Mutating a nanobody against a rhodanese-like protein

The target is a rhodanese-like domain-containing protein from Eubacteriales: MFDLISISEAIKRSYDSEGLLVDVRSEEVFKKGHLPMAVNLPFEEIMNEKFDIEAIEKDFNIEKEQPVFLYCDTGSTSMLAAKKLDSVGIHAYSVVGGIMFYKGYLEKEKNDLWTMVRTS

The starting binder is a nanobody (VHH): EVQLVESGGGLVQPGGSLRLSCVGSGRFFDYFDAGWYRQAPGQEPEFLARIFDDDDIFYADSVKGRFTISRDLAKSTVYLQMDYLKPEDTAVYYCNAANIETGEAAWGQGTQVTVSS

Predicted starting complex, target first:
């Protein structure tokens, strides 16, 4: 069964290189603001019938024993994703409450000129 | 847009019991996981329990043996039975759900539970 982790602990462990923060929200939502150091792996890709864990491990440079800390907005979607990843041998944690109550810094993707006009 | 309606919160004495309900429209919980969270003032949210679409259940250690999650798919309702309530259980309790295919999530508005002598 997958594990739970607080947002504070997930951030701390990611900063200390003890696991990888994974944002399971859509790419669009991710680009508008995500936890520092997080990579994006949308929920639909994780649940896809053709999900290829080996390709994902290579793409995100995940070591076999490295835990992943999955988060979404609320913690609900990430629990389902964590359950799926645990079933295929990944040490998965779900971040309790997602970023719903997170008041800290969110990193935004640097957009091209056309998309930067709509910031604020 | 998904909406969840919570009920069952209130004031209860220590050692008492309370049953929270969370109602979705139609056959909502055929397609959504459901869970319960709580938040006391000035604290991070605390996960309590979740029931998955395959009826697998996950409890936080803090409430195992005292709280029971269940659902009635025909009534599109998820329950949290809370027994042996303590003052430290005082919080706003939230129902939460996520679509098992798309990840779309919904929250209830929260219901206050106060455990006080």
């Amino acid at each position: 069964m997958f594990d739970l982790i607080s947002i504070s602990e997930a951030i701390k462990r990611s900063y200390d290189s003890e696991g990888l923060l994974v944002d399971v929200r859509s790419e669009e939502v991710f680009k508008k603001g995500h936890l520092p150091m997080a990579v994006n792996l949308p929920f639909e890709e994780i649940m896809n019938e053709k999900f290829d864990i080996e390709a994902i491990e290579k793409d995100f440079n995940i070591e076999k024993e490295q835990p992943v800390f999955l988060y979404c907005d609320t913690g609900s979607t990430s629990m389902l994703a964590a359950k799926k990843l645990d079933s295929v041998g990944i040490h998965a944690y779900s971040v309790v409450g997602g970023i719903m109550f997170y008041k800290g810094y969110l990193e935004k993707e640097k957009n091209d000129l056309w998309t930067m006009v709509r910031t604020s | 847009e998904v909406q969840l309606v919570e009920s069952g919160g209130g004031l209860v004495q220590p050692g008492g019991s309370l049953r929270l309900s969370c109602v979705g429209s139609g056959r909502f919980f055929d397609y959504f996981d459901a869970g319960w969270y709580r938040q006391a003032p000035g604290q991070e949210p605390e996960f309590l329990a979740r029931i998955f679409d395959d009826d697998d259940i996950f409890y936080a250690d803090s409430v195992k043996g005292r709280f029971t999650i269940s659902r009635d798919l025909a009534k599109s309702t998820v329950y949290l039975q809370m027994d042996y309530l303590k003052p430290e259980d005082t919080a706003v309790y939230y129902c939460n759900a996520a679509n098992i295919e798309t990840g779309e999530a919904a929250w209830g508005q929260g219901t206050q539970v106060t455990v006080s002598s």

Residues are numbered sequentially along each chain, not by an antibody scheme. The site centers on a target helix bearing Ser76, Thr77, Met79, Leu80 and Lys83. Around it lie the target's Thr74, the hydrophobic Phe2, Leu4 and Phe101, and another helix with Phe43, Glu44 and Met47. The starting nanobody meets this surface with all three CDR loops and part of its framework.

All structures and outcomes here come from computer prediction, and nothing has been measured in a laboratory. Each variant is made from and compared with the parent sequence, meaning the best design up to that point.

What does Ile100Val do in the binder's CDR3?

Result: Predicted binding is unchanged. Isoleucine only grazes the target's Phe43, Met47 and Leu80, and so does valine, which is one carbon smaller. There seems to be little packing to lose, and the parent sequence keeps Ile100.

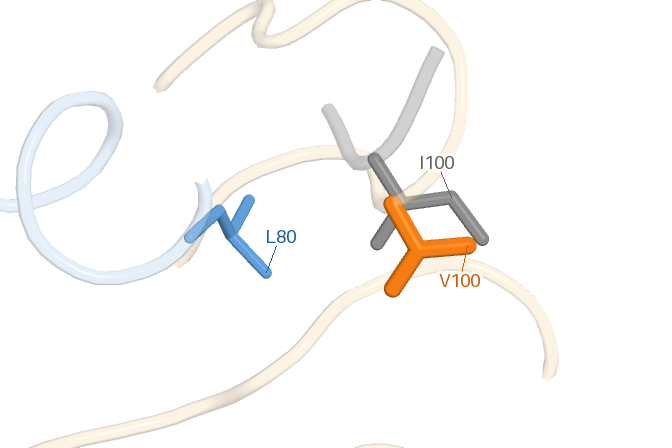
Ile100Val is shown near target Leu80, with the old side chain in gray, the new one in orange and the target in blue. Only one of the repeated predictions is pictured each time, with dashes for its possible hydrogen bonds; the text counts only contacts that most of the models share.

How does Phe52Ser fare in CDR2?

Result: This mutation is predicted to diminish binding. The binder's Phe52 rests against target Phe2, Leu80 and Lys83, whereas the serine variant cannot be placed reliably on the target. A small polar side chain probably cannot cover this largely nonpolar patch.

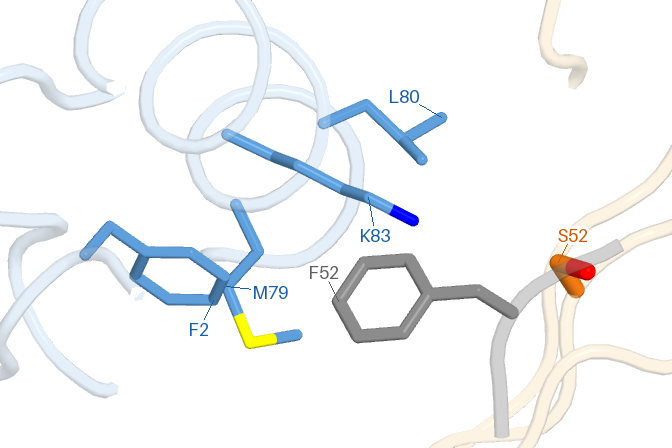
Phe52Ser is shown with target Phe2, Met79, Leu80 and Lys83.

What happens with Glu101Pro in CDR3?

Result: Predicted binding is reduced. The binder's Glu101 makes only glancing contact with target Phe43 and Glu44, and the proline variant has no dependable modelled arrangement. Proline removes a charge and restricts the backbone, but the contacts themselves do not explain the loss.

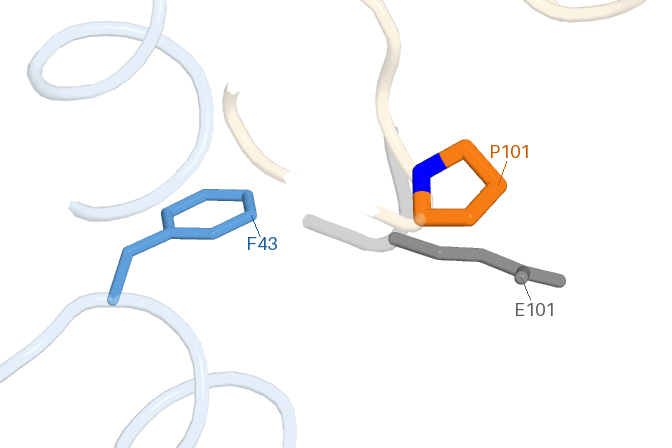
Glu101Pro is shown beside target Phe43.

What is the effect of Phe52Leu in CDR2?

Result: The change is predicted to be harmful. With leucine replacing the ring that lies on target Phe2, Leu80 and Lys83, the binder's placement becomes uncertain. Leucine is hydrophobic too, so the size or flat shape of phenylalanine seems to matter.

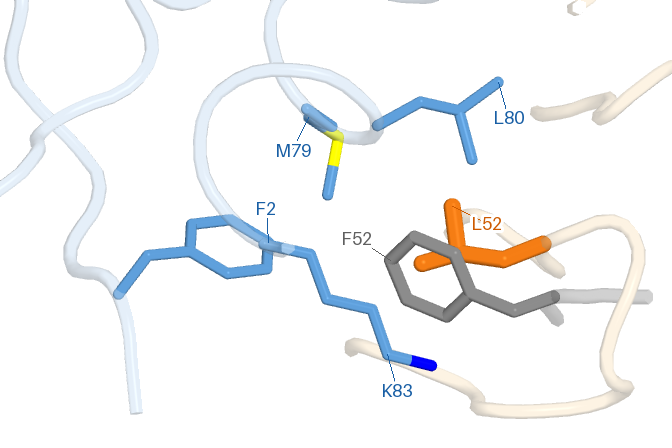
Phe52Leu is shown among target Phe2, Met79, Leu80 and Lys83.

How does Glu101Leu in CDR3 compare with the parent sequence?

Result: It is predicted to diminish binding. The glutamate only skirts target Phe43 and Glu44, yet no trustworthy complex emerges with leucine. Since leucine lacks proline's backbone restriction, the two losses may share a cause in the missing charge or polarity.

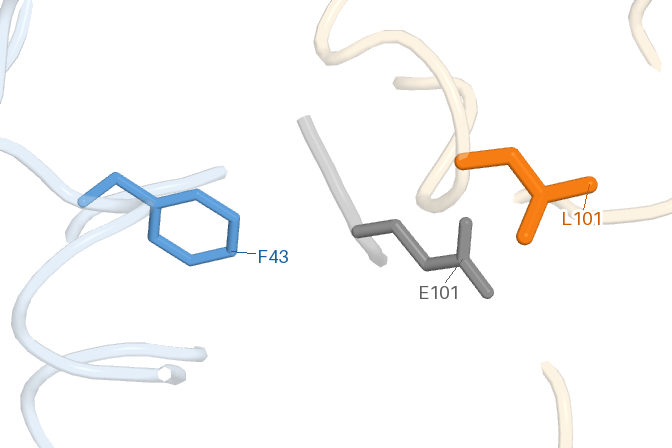
Glu101Leu is shown next to target Phe43.

What comes of Ala98Lys in CDR3?

Result: Predicted binding is reduced. The binder's small Ala98 sits against target Ser76, in the middle of the interface, and the lysine variant's contacts cannot be assigned with confidence. A long, charged side chain is probably hard to bury here.

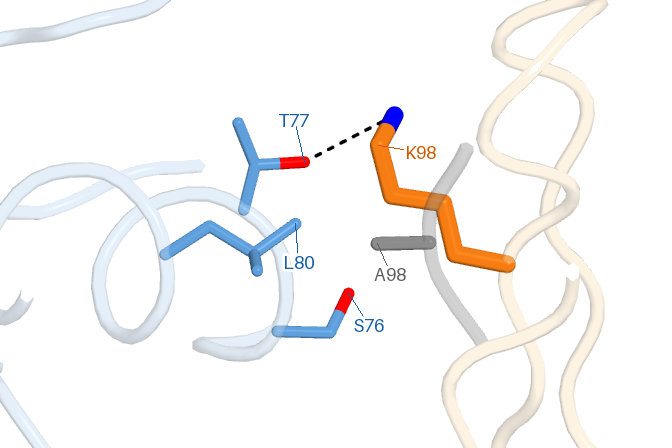
Ala98Lys is shown with target Ser76, Thr77 and Leu80.

What about Asn99Lys, one residue further along CDR3?

Result: This mutation is predicted to be harmful. The binder's Asn99 hardly reaches target Phe43 and Leu80, and with lysine the binding geometry is unresolved. The contacts offer no clear reason, though an effect on loop shape is possible.

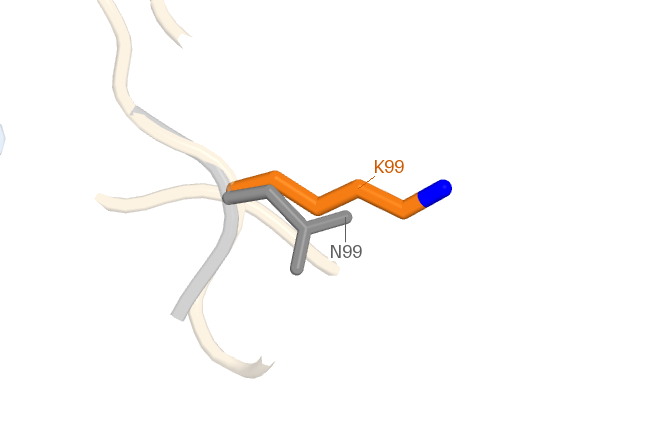
Asn99Lys is shown with no target residue close enough to be drawn.

What does Arg50Gly do in CDR2?

Result: It is predicted to diminish binding. The binder's Arg50 hydrogen bonds to target Ser76 and lies against both Ser76 and Met79, while the glycine variant finds no convincing fit. Removing the whole side chain probably leaves a gap over the central helix.

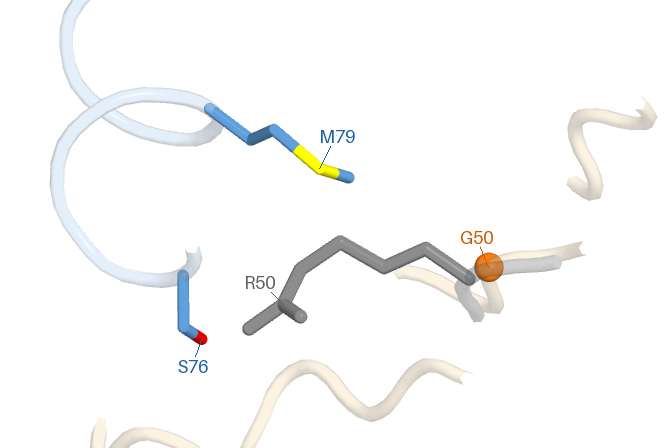
Arg50Gly is shown with target Ser76 and Met79.

How does the binder respond to Asn96Gln in CDR3?

Result: Predicted binding is reduced. The binder's Asn96 forms a hydrogen bond with target Ser76, and the variant cannot be positioned with any certainty. Glutamine offers the same amide on a chain one carbon longer, which suggests that reach matters here.

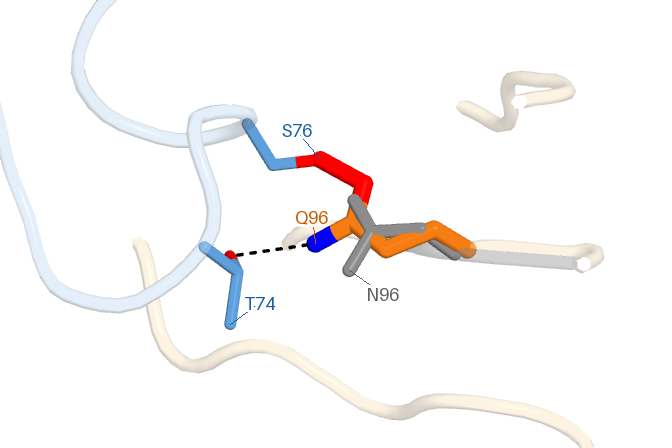
Asn96Gln is shown near target Thr74 and Ser76.

What happens with Phe52Asp in CDR2?

Result: The mutation is predicted to be harmful. Aspartate could in principle pair with target Lys83, but no reliable complex is obtained. As with serine and leucine, the likely cost is losing the ring that spans target Phe2, Leu80 and Lys83. The parent sequence is still the starting design.

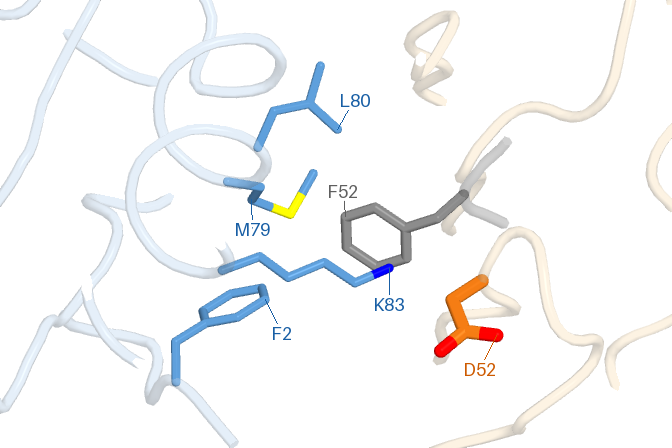
Phe52Asp is shown with target Phe2, Met79, Leu80 and Lys83.

What is the effect of Ala98Val in CDR3?

Result: Predicted binding is greatly improved, and Val98 enters the parent sequence. Alanine touches only target Ser76, while valine also reaches Thr77 and Leu80. Its compact nonpolar branch appears to fill space against the helix without lysine's length or charge.

The framework contacts shift as well. The binder's Tyr37 moves its hydrogen bond from the backbone of target Gly75 to Ser76, and the binder's Glu44 replaces its Gln39 against target Phe101. In CDR2, Arg50 stops packing against target Ser76.

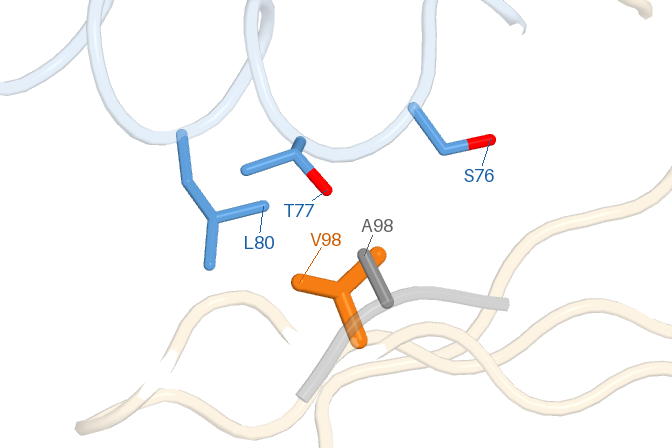
Ala98Val is shown with target Ser76, Thr77 and Leu80.

How does Asp33Ser fare in CDR1?

Result: It is predicted to boost binding greatly, so the parent sequence now carries Asp33Ser/Ala98Val. Both aspartate and serine lie against target Leu80, and the binder's Arg50 now reaches that leucine too. A small neutral residue is plausibly easier to bury beside a hydrophobic side chain than a carboxylate is. The gain comes even though the binder's Tyr37, Arg50 and Asn96 all lose their hydrogen bonds to target Ser76, so hydrogen bonds alone would be a poor guide here.

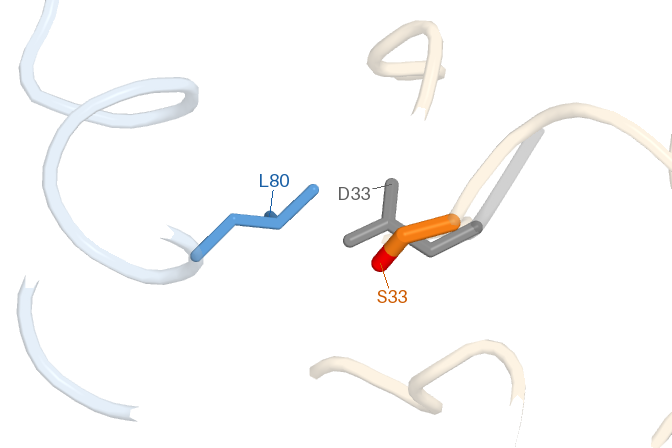
Asp33Ser is shown beside target Leu80.

What comes of Arg50Lys in CDR2?

Result: Predicted binding is reduced, and Arg50 stays. Lysine keeps the positive charge and the contacts with target Met79 and Leu80. Nearby, the binder's Tyr37 gains contact with target Ser76, while its Phe58 loses contact with target Met79. Taken with the glycine variant, this suggests that arginine's length and broad, flat tip matter beyond its charge.

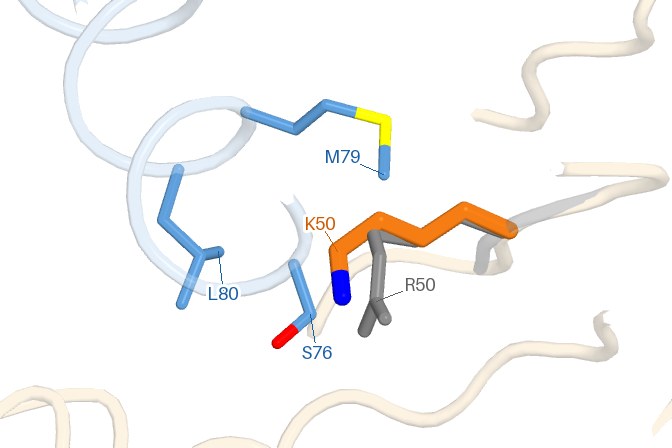
Arg50Lys is shown with target Ser76, Met79 and Leu80.

What does Thr102Gly do in CDR3?

Result: The mutation is predicted to be harmless but brings no gain, so Thr102 is retained. Threonine and glycine alike only brush target Phe43 and Glu44. This side chain at the rim seems to contribute little.

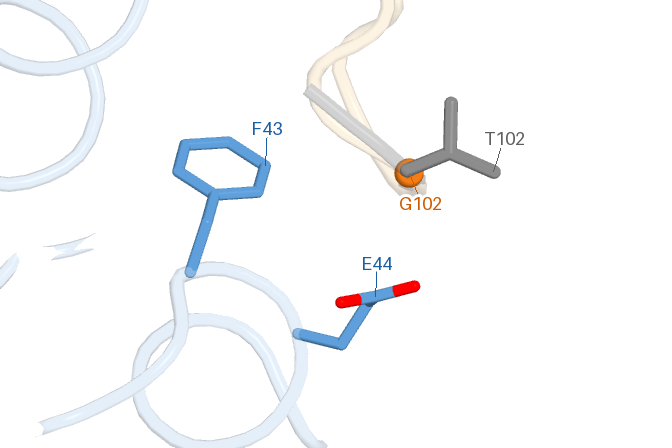
Thr102Gly is shown near target Phe43 and Glu44.

How does Ala105Glu in CDR3 compare with the parent sequence?

Result: It is predicted to be helpful and is carried forward. Alanine scarcely meets target Ser76 and Thr77, whereas glutamate hydrogen bonds to Thr74 and Thr77 and rests against Thr74. The longer side chain seems well placed to offer its carboxylate to these polar residues. The binder's Tyr37 and Asn96 also regain their hydrogen bonds to target Ser76.

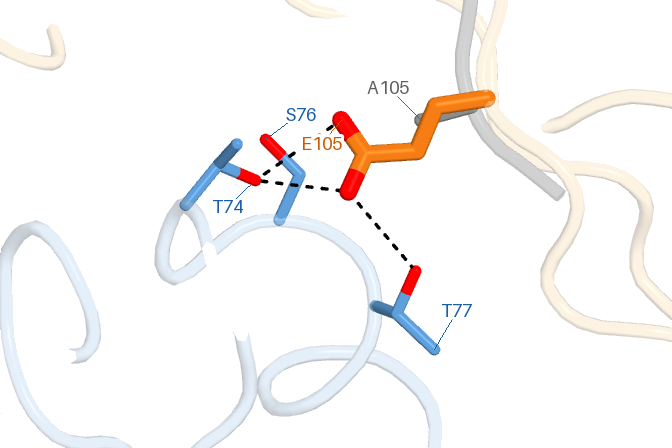
Ala105Glu is shown with target Thr74, Ser76 and Thr77.

What happens with Val98Ile in CDR3?

Result: This change is predicted to diminish binding, and Val98 remains. Isoleucine touches target Ser76, Thr77 and Leu80 just as valine does. However, the binder's Asn96 loses its hydrogen bond to Ser76, and its Glu105 and Trp107 no longer pack against target Thr74. The extra carbon may overfill the space and ease neighboring residues away from the target.

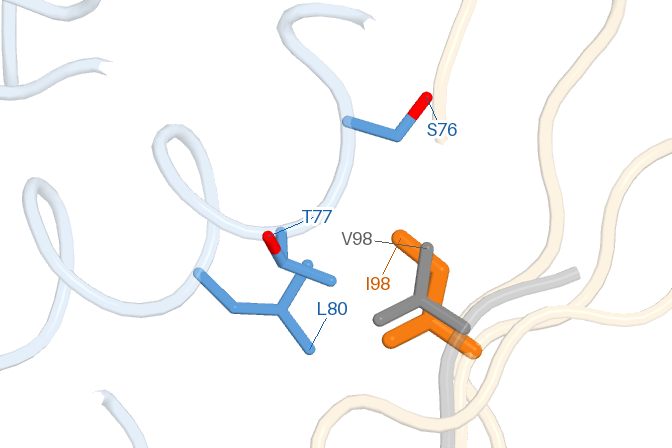
Val98Ile is shown against target Ser76, Thr77 and Leu80.

What is the effect of Gly103Ala in CDR3?

Result: Predicted binding is reduced, so Gly103 is kept. The glycine backbone hydrogen bonds to target Thr77, and alanine exchanges that bond for packing against target Phe43 and Thr77. The binder's Arg50 also gains a hydrogen bond to target Ser76. These additions apparently do not compensate, perhaps because glycine allows the close approach or loop shape that the backbone bond requires.

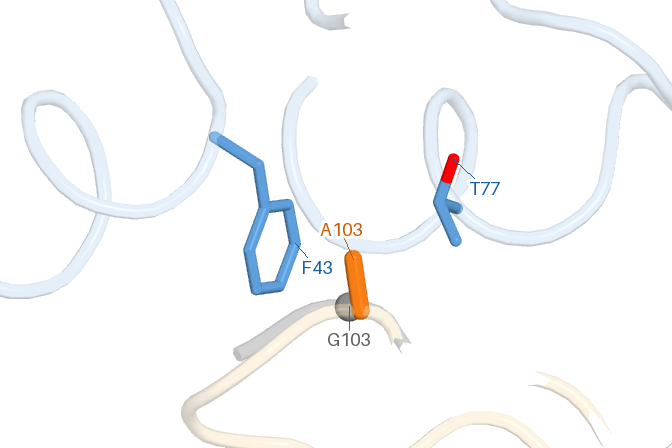
Gly103Ala is shown with target Phe43 and Thr77.

The best design overall is Asp33Ser/Ala98Val/Ala105Glu, with a confidently modelled interface and predicted binding far better than that of the starting nanobody. Its sequence is: EVQLVESGGGLVQPGGSLRLSCVGSGRFFDYFSAGWYRQAPGQEPEFLARIFDDDDIFYADSVKGRFTISRDLAKSTVYLQMDYLKPEDTAVYYCNAVNIETGEEAWGQGTQVTVSS

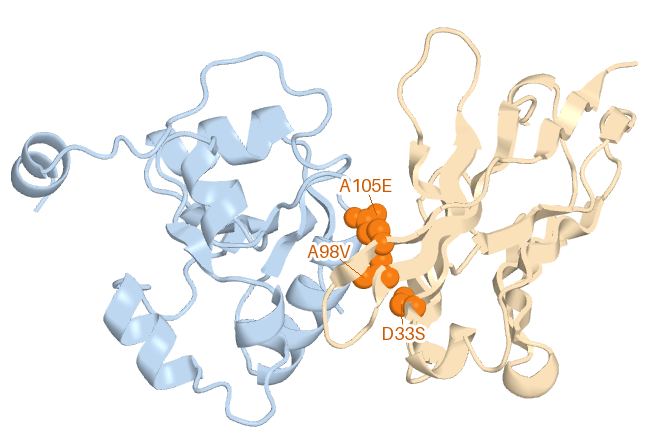
The whole final complex is shown with the target in pale blue, the binder in pale orange and the side chains of Asp33Ser/Ala98Val/Ala105Glu as orange spheres.

What does this target want from a binder?

The predictions favor a close fit along the target helix from Ser76 to Lys83. On the binder, that means a compact nonpolar valine at 98, a small neutral serine at 33 beside target Leu80, and a glutamate at 105 that can hydrogen bond to target Thr74 and Thr77. They also favor keeping the aromatic Phe52 over the hydrophobic patch, Arg50 across target Met79 and Leu80, the short amide of Asn96 at target Ser76, and Gly103 for its backbone bond to target Thr77.

Other contacts support the final model, though no variant tests them. The binder's Asp54 and Asp56 form salt bridges with target Lys83, and its Phe47 and Phe58 cover target Leu4 and Met79. Its Tyr37 bonds to target Ser76, its Trp107 meets target Thr74, and its Glu44 and Pro45 lie against target Phe101.

The predictions disfavor trading the binder's ring at 52 for a smaller side chain, placing lysine at 50, 98 or 99, and adding even one carbon to Asn96, Val98 or Gly103. Light contact does not guarantee freedom to mutate: Ile100Val and Thr102Gly are predicted to be harmless, but Asn99 and Glu101 are favored over every replacement tried.